The target was ferrous iron transport protein A from Candidatus Methanomassiliicoccus intestinalis.

Target sequence: MGDTMLLSMAESGENVEIKRISGKDETRRHLAGMGFIEGQRVTVISELAGGLILEIRGARIAIDRGMANRIVCE

Starting nanobody, numbered sequentially along the chain: QVQLVETGGGLVQAGGSLRLSCAASGRTISDYTMAWFRQAPGTEREFVALIFSSGNAIYADSVKGRFVISRDNDKNMAYLQMNSLKSEDTAIYYCGASLIIPLRDGKISDKGFYWGQGTQVTVSS

A model of the two together, with the target as the first chain:
Amino acid sequence: MGDTMLLSMAESGENVEIKRISGKDETRRHLAGMGFIEGQRVTVISELAGGLILEIRGARIAIDRGMANRIVCE
Amino acid sequence: QVQLVETGGGLVQAGGSLRLSCAASGRTISDYTMAWFRQAPGTEREFVALIFSSGNAIYADSVKGRFVISRDNDKNMAYLQMNSLKSEDTAIYYCGASLIIPLRDGKISDKGFYWGQGTQVTVSS
């Protein structure tokens, strides 16, 4: 309950577990290909005004804040 | 589907400038992060710059302060202004569109990442 949040709310250094991704099937399919699936843990490297820099499965990626707002994590 | 076409490449002397354009069609780019990557002979494709849907940008260290990425959602265009060009900037430059942009140490997924055909930039000394 108090532990769930949107990925866009996570702060630098946090390690969070993906719980659900909102949106169109195409969008969810794109994210799943990069490892964004339920149970996957990600680390927030940087929190920026337009998006986030994340580390997932050893890779550094940038995600738009609008997309981060669609990812529920804990 | 998004189709991307790069233009504006060419031959330029070191210290010079070029402006690359990326025309998108098929869908609006307004929800996508737009990016430029480049690939020199014998190397892997590397990140150059991205611009979030908000208009905020991130640059690779090697181009920071010299390159400026921009977008015009009404015209469905992205741009890369390249100033103070160096011979090490010689490469094929690719425009990309995606919801997620790999910065380093990650594979670029074929799924959901749209690429242009590339435009050659050659910087002579």
């Amino acid at each position: 309950m108090g532990d769930t949040m949107l990925l866009s709310m996570a702060e630098s250094g946090e390690n969070v577990e993906i719980k659900r991704i909102s949106g169109k099937d195409e969008t969810r399919r794109h994210l799943a290909g990069m490892g964004f699936i339920e149970g996957q843990r990600v680390t927030v490297i940087s929190e920026l005004a337009g998006g986030l820099i994340l580390e997932i499965r050893g890779a550094r990626i940038a995600i738009d804040r609008g997309m981060a707002n669609r990812i529920v994590c804990e | 589907q998004v189709q991307l076409v790069e233009t504006g490449g060419g031959l330029v002397q070191a210290g010079g400038s070029l402006r690359l354009s990326c025309a998108a069609s098929g869908r609006t780019i307004s929800d996508y992060t737009m990016a430029w990557f480049r690939q020199a002979p014998g190397t892997e494709r590397e990140f150059v710059a991205l611009i979030f849907s908000s208009g905020n940008a991130i640059y690779a260290d090697s181009v920071k302060g010299r390159f400026v990425i921009s977008r015009d959602n009404d015209k469905n265009m992205a741009y890369l202004q390249m100033n103070s060009l160096k011979s090490e900037d010689t490469a094929i430059y690719y425009c990309g569109a995606s919801l997620i942009i790999p910065l380093r140490d990650g594979k670029i997924s074929d799924k959901g990442f749209y690429w242009g055909q590339g435009t050659q930039v050659t910087v002579s000394s």

All structures and binding outcomes described here were computed predictions, and none was measured experimentally.

## Variant 1: positions 99 and 100

With p.Leu99Phe and p.Ile100Val in CDR3, the predicted association with the target improved. Phe99 retained leucine's contact with the target's helical Met67 and added a backbone hydrogen bond to target Asp64. The smaller Val100 still lay against target Met34, Ile61 and Ile63, but left Leu31 and Phe36. Both swaps preserved nonpolar chemistry against a nonpolar surface, and the pair was carried forward as the parent sequence.

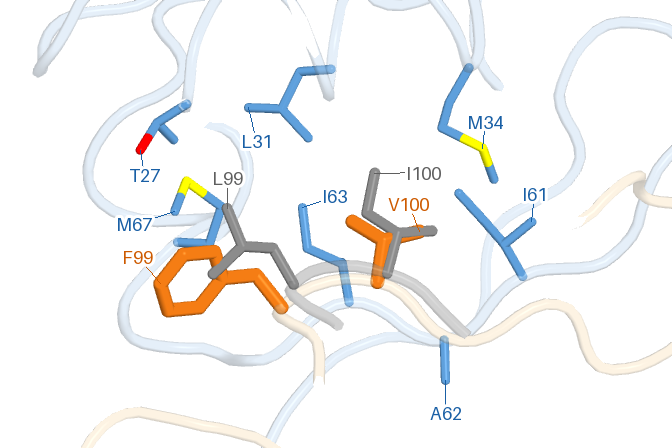
The swaps p.Leu99Phe and p.Ile100Val near target Met34, Ile63 and Met67, with old side chains gray, new ones orange and target residues blue. Here and below, any dashes link polar atoms that lie close in one sampled model; only those that persist from model to model count as bonds in the text.

## Variant 2: positions 52 and 56

When p.Phe52Trp and p.Asn56Tyr were evaluated in CDR2, the binder was predicted to bind far more weakly than the parent sequence. Trp52 reached more of the target, including Leu48, Ile63 and the Ala49 backbone, whereas Tyr56 lost asparagine's hydrogen bond to the target's Gly50 backbone. Binder Thr33 and Phe99 also lost their bonds to target Asp64, although salt bridges formed elsewhere. Two enlarged side chains may have crowded the same target loop.

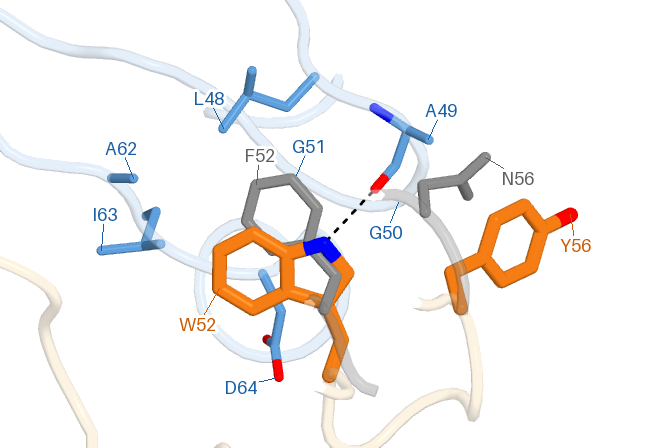
The swaps p.Phe52Trp and p.Asn56Tyr beside target Leu48, Ala49, Gly50 and Asp64.

## Variant 3: positions 56 and 102

All told, the p.Asn56Ile and p.Pro102Asp variant was expected to bind much more weakly. Ile56 still touched target Gly50, but its hydrocarbon side chain could not hydrogen-bond. In CDR3, Asp102 placed a charge against the target's nonpolar Ile61, and binder Arg104 lost its backbone bond to target Arg60. Removing the rigid proline may have loosened this stretch of the loop.

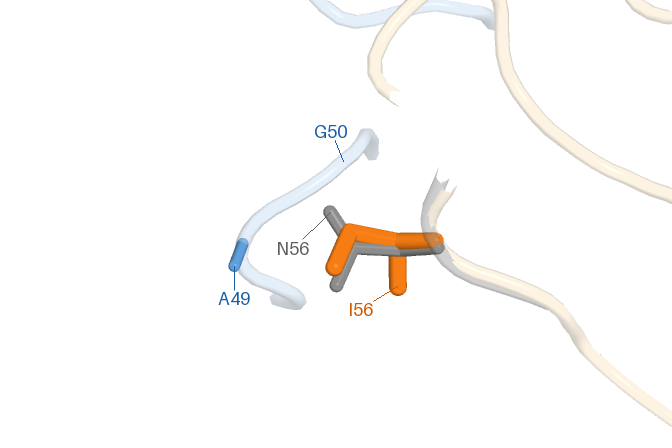
The swap p.Asn56Ile beside target Ala49 and Gly50.

## Variant 4: positions 53 and 104

In the model, p.Ser53Tyr and p.Arg104Gly rendered the binder less sticky toward the target. Tyr53 kept the backbone bond to target Asp64 but lost the one made by serine's short hydroxyl side chain. Gly104 removed a positive charge near target Arg60, yet also gave up packing and a backbone bond there. Any relief from repulsion was apparently outweighed, particularly as binder Thr33 and Phe99 also stopped bonding to target Asp64.

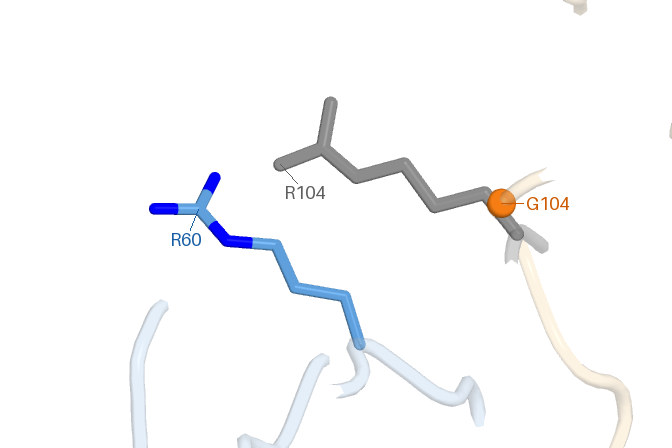
The swap p.Arg104Gly beside target Arg60.

## Variant 5: positions 33, 52, 101 and 105

With p.Thr33Val, p.Phe52Trp, p.Ile101Phe and p.Asp105Gly, the computed association improved. In CDR1, Val33 exchanged a hydrogen bond to target Asp64 for packing. Trp52 spread across the target's Leu48 to Gly51, where glycines leave room for a flat ring, and bonded to the Leu48 backbone. Phe101 added packing to the existing backbone bond with target Ala62, while Gly105 made no lasting contact.

Binder Arg27 and Asp31 gained salt bridges to target Glu26 and Arg70, respectively, although binder Asn56 withdrew from target Gly50. No swap could be credited alone, but tryptophan's poor showing in variant 2 had evidently depended on context. All four entered the parent sequence.

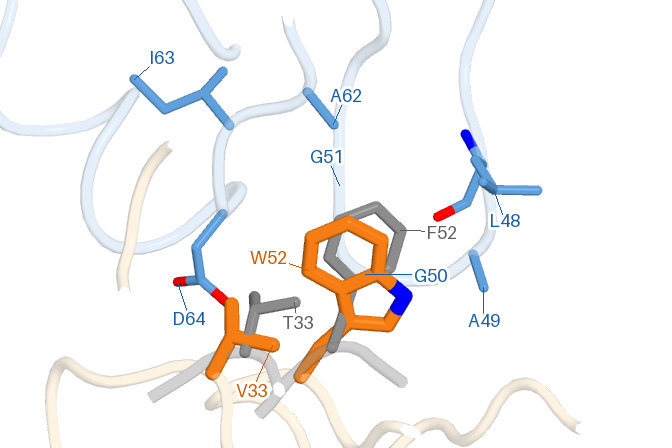
The swaps p.Phe52Trp and p.Thr33Val near target Leu48, Gly50, Gly51 and Asp64.

## Variant 6: positions 52 and 99

Once the reversions p.Trp52Phe and p.Phe99Leu were evaluated, predicted binding was weaker than that of the parent sequence. Phe52 still packed broadly but lacked the indole nitrogen needed to bond to the target's Leu48 backbone. Leu99 held on to target Asp64 and Met67 but fell short of the helical Thr27, His30 and Leu31. Both CDR1 salt bridges also disappeared, and the larger aromatics seemed the better-fitting pair.

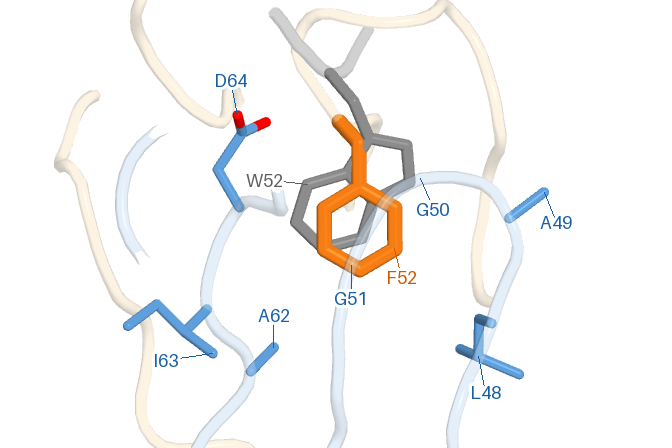
The swap p.Trp52Phe near target Leu48, Gly50 and Ala62.

## Variant 7: positions 31, 52, 53 and 101

Overall, the variant carrying p.Asp31Ser, p.Trp52Ser, p.Ser53Asn and p.Phe101Met was predicted to bind far more weakly. No reliable complex emerged, so only the former contacts offered clues. The swaps removed the charge that had paired with target Arg70 and the rings that had covered the target's Gly50 loop and Ala62, and they altered the serine bonded to target Asp64.

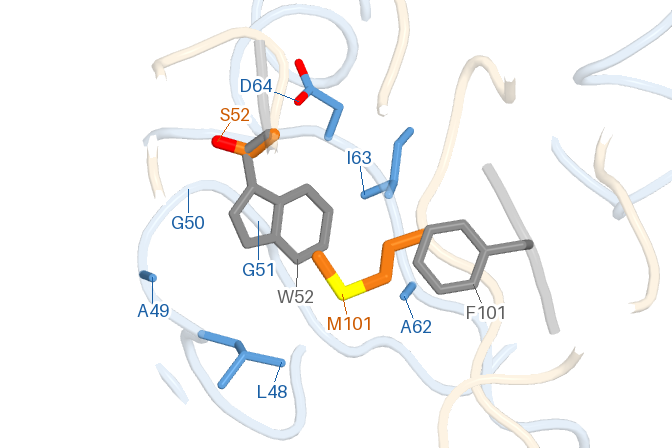
The swaps p.Trp52Ser and p.Phe101Met, laid onto the parent's pose near target Leu48, Gly50 and Ala62.

## Variant 8: positions 102 and 103

Together, p.Pro102Tyr and p.Leu103Phe made the modelled binder less adherent. Tyr102 kept proline's contact with target Met34 and added Ile61, while Phe103 reproduced leucine's packing on target Ile53 and Arg60 and its backbone bond to the latter. These local contacts did not explain the decline. The added bulk may have shifted the binder, since its Trp52 and Ile58 lost their bond and packing, respectively, with target Leu48.

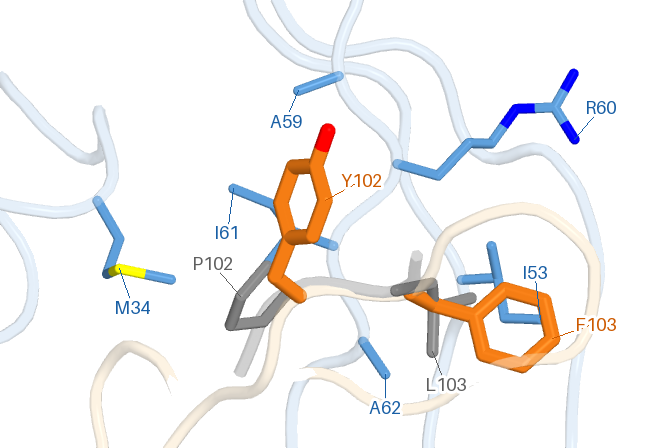
The swaps p.Pro102Tyr and p.Leu103Phe near target Met34, Ile53, Arg60 and Ile61.

## Variant 9: positions 99 and 101

With p.Phe99Leu and p.Phe101Leu, the predicted association deteriorated sharply. Leu101 preserved both the packing and the backbone bond at target Ala62. Leu99, however, touched only target His30, losing Thr27, Leu31, Met67 and the backbone bond to Asp64. The visible damage thus centred on position 99, where leucine seemed too small to span both helical surfaces, although the second swap may have contributed.

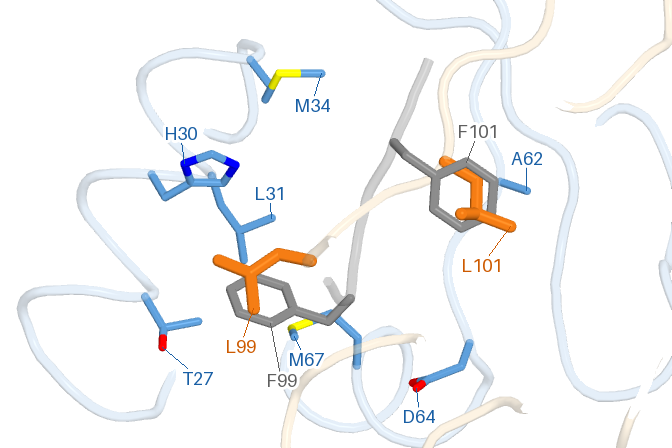
The swaps p.Phe99Leu and p.Phe101Leu near target Thr27, His30, Ala62 and Met67.

## Variant 10: positions 52, 56, 99 and 100

Evaluation of p.Trp52Phe, p.Asn56Gly, p.Phe99Leu and p.Val100Pro gave far weaker computed binding than the parent sequence. Phe52 again lacked the bond to target Leu48, Leu99 reached only target His30, and position 56 remained marginal. Pro100 kept target Leu31 and Ile63 but lost His30, Met34 and Phe36, suggesting that its constrained ring filled this largely hydrophobic patch less well than valine.

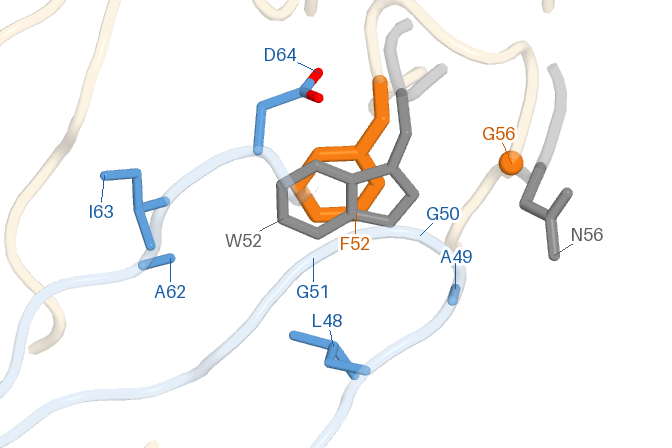
The swaps p.Trp52Phe and p.Asn56Gly near target Leu48, Ala49 and Gly50.

## Variant 11: positions 52 and 99

On balance, the p.Trp52Phe and p.Phe99Asp variant was expected to bind much more weakly. Its placement on the target was uncertain. Because variant 6 differed only in having leucine at position 99 and had still formed a defined complex, aspartate was the likely cause. A carboxylate would be costly to bury between target Leu31 and Met67, close to the acidic Asp64.

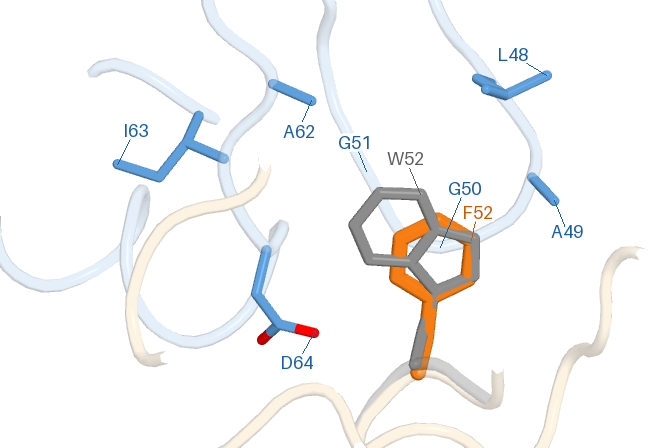
The swap p.Trp52Phe, laid onto the parent's pose near target Leu48, Gly50 and Asp64.

## Variant 12: positions 54, 99, 101 and 114

The swaps p.Ser54Thr, p.Phe99Tyr, p.Phe101Asp and p.Tyr114Asn left the binder far less sticky in the prediction. No dependable arrangement was found. Binder Ser54 and Tyr114 had only grazed the target, whereas both phenylalanines had packed against it. Adding a hydroxyl near target Leu31 and Met67 and a charge over Ala62 therefore seemed the more plausible sources of harm.

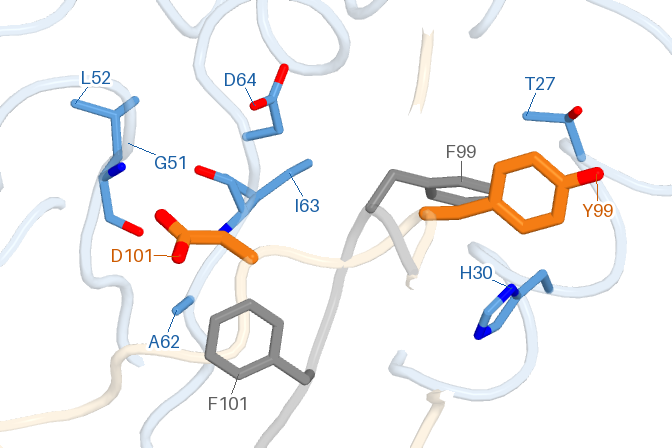
The swaps p.Phe99Tyr and p.Phe101Asp, laid onto the parent's pose near target Thr27, His30, Ala62 and Asp64.

## Variant 13: positions 52, 53, 98 and 103

With p.Trp52Tyr, p.Ser53Gln, p.Ser98Asn and p.Leu103Pro, the modelled association weakened greatly. The resulting complex was too uncertain to interpret. Proline has no amide hydrogen and might have disrupted the backbone pairing of binder Leu103 with target Arg60. The CDR2 swaps also changed the side chains bonded to target Leu48 and Asp64, while binder Ser98 had scarcely been involved.

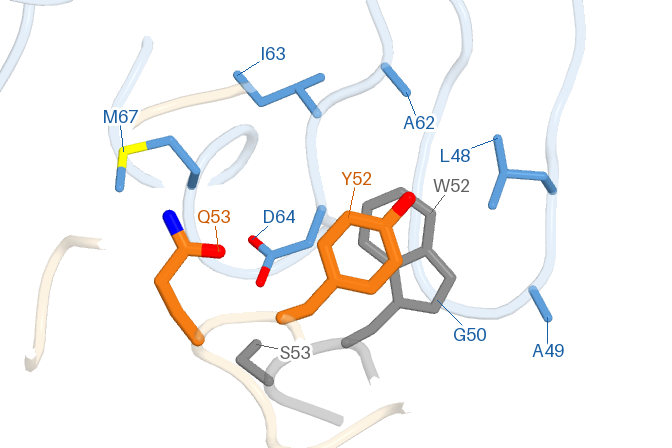
The swaps p.Trp52Tyr and p.Ser53Gln near target Leu48, Gly50 and Asp64.

## Variant 14: positions 112 and 113

When p.Gly112His and p.Phe113Trp were evaluated in CDR3, the binder was predicted to bind more strongly than the parent sequence. Glycine had only brushed the target helix, but His112 lay against target His30, Gly33 and Met34 and hydrogen-bonded with His30 through both backbone and side chain. Position 113 made no persistent contact before or after. Histidine's polar ring was therefore the likelier contributor, though it was not tested alone, and both swaps joined the parent sequence.

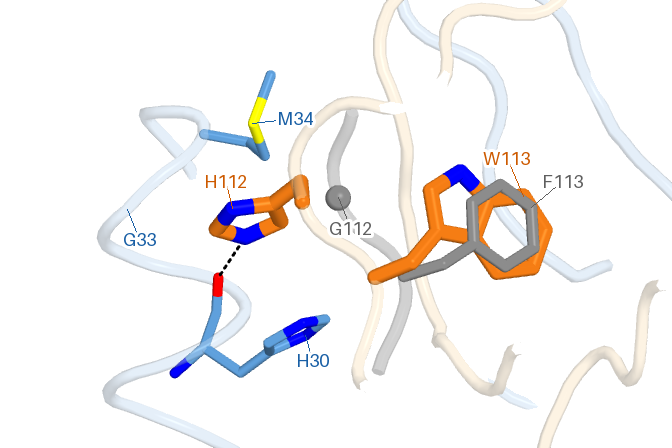
The swaps p.Gly112His and p.Phe113Trp near target His30, Gly33 and Met34.

## Variant 15: positions 31, 58, 98 and 101

Taken as a whole, the p.Asp31Glu, p.Ile58Tyr, p.Ser98Ile and p.Phe101Ile variant had far weaker predicted binding. It could not be positioned with confidence. Glu31 preserved the charge that had paired with target Arg70, and Ile101 had been tolerated earlier. Extra bulk at position 58, against target Leu48 and Ala49, or at position 98, near target His30, might have interfered, but the cause remained unresolved.

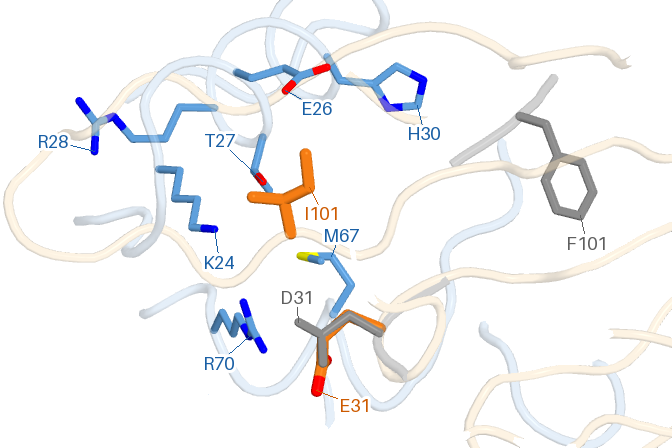
The swaps p.Asp31Glu and p.Phe101Ile, laid onto the parent's pose with target Glu26, His30, Met67 and Arg70 drawn.

## Variant 16: positions 31 and 102

In the computed complex, p.Asp31Tyr and p.Pro102Ser reduced the binder's stickiness. Uncharged Tyr31 lost the salt bridge to target Arg70 and only skimmed the surface, while the polar Ser102 gave up proline's packing on target Met34. Binder Trp52 also lost its bond to target Leu48. Neither new side chain appeared to replace what had been removed.

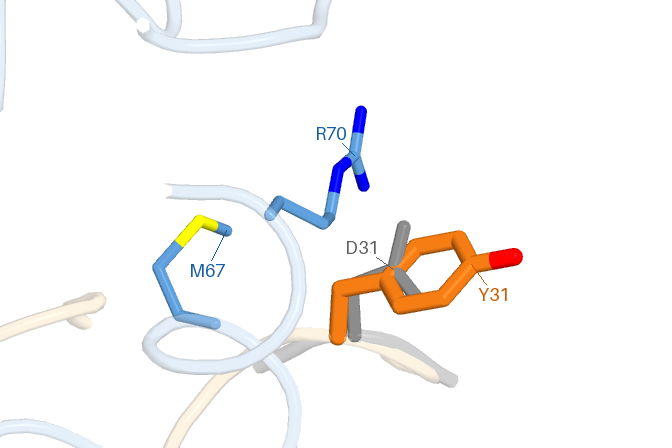
The swap p.Asp31Tyr near target Met67 and Arg70.

## Variant 17: positions 27 and 54

With p.Arg27Asp and p.Ser54Tyr, the predicted association held roughly steady. Arg27 in CDR1 had paired with target Glu26 while lying near the like-charged Lys24, and Asp27 paired with that lysine instead. In CDR2, Tyr54 reached target Arg65 and Gly66 and hydrogen-bonded to Asn69. These added contacts brought no clear gain, and the parent sequence was retained.

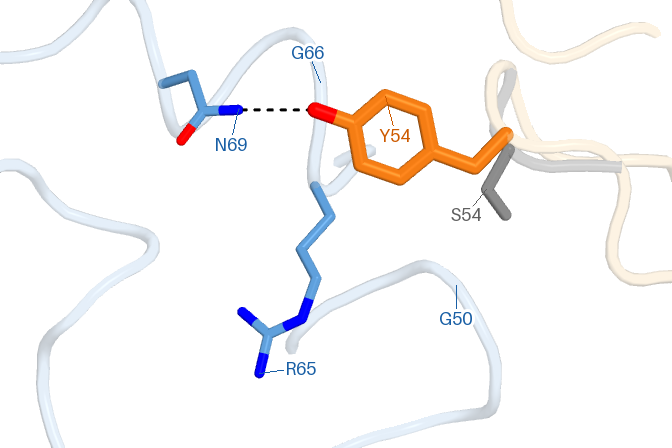
The swap p.Ser54Tyr near target Arg65, Gly66 and Asn69.

## The design and its interface

Variant 14 was the best design overall, combining the swaps of variants 1, 5 and 14. Its predicted binding was far stronger than that of the starting nanobody, and its interface was modelled with confidence.

Final sequence: QVQLVETGGGLVQAGGSLRLSCAASGRTISDYVMAWFRQAPGTEREFVALIWSSGNAIYADSVKGRFVISRDNDKNMAYLQMNSLKSEDTAIYYCGASFVFPLRGGKISDKHWYWGQGTQVTVSS

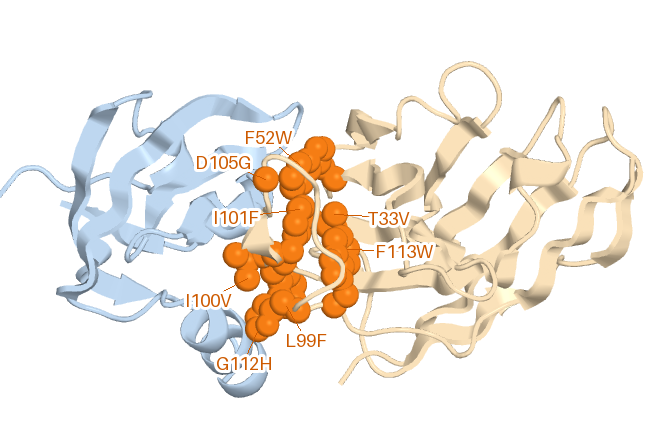
The whole final complex, with the target pale blue, the binder pale orange and side chains differing from the start shown as orange spheres.

Although swaps were always tested in groups, the predictions favored a largely nonpolar CDR3 whose backbone paired with target Arg60, Ala62 and Asp64. In the binder, Phe99 spanned target Thr27, His30 and Met67, and Val100 occupied the patch formed by target Leu31, Met34, Phe36 and Ile63. Binder Phe101, Pro102 and Leu103 covered target Ala62, Met34 and Ile53, respectively, while His112 added packing and hydrogen bonds at target His30.

Outside CDR3, the predictions favored tryptophan at binder position 52 over the target's glycine-rich loop, a small hydroxyl at 53 for target Asp64, and aspartate at 31 opposite target Arg70. Position 27 appeared to accept either charge. They disfavored variants that introduced aspartate at 99, 101 or 102, put proline at 100 or 103, shrank the aromatics at 52 and 99, or enlarged Ser53.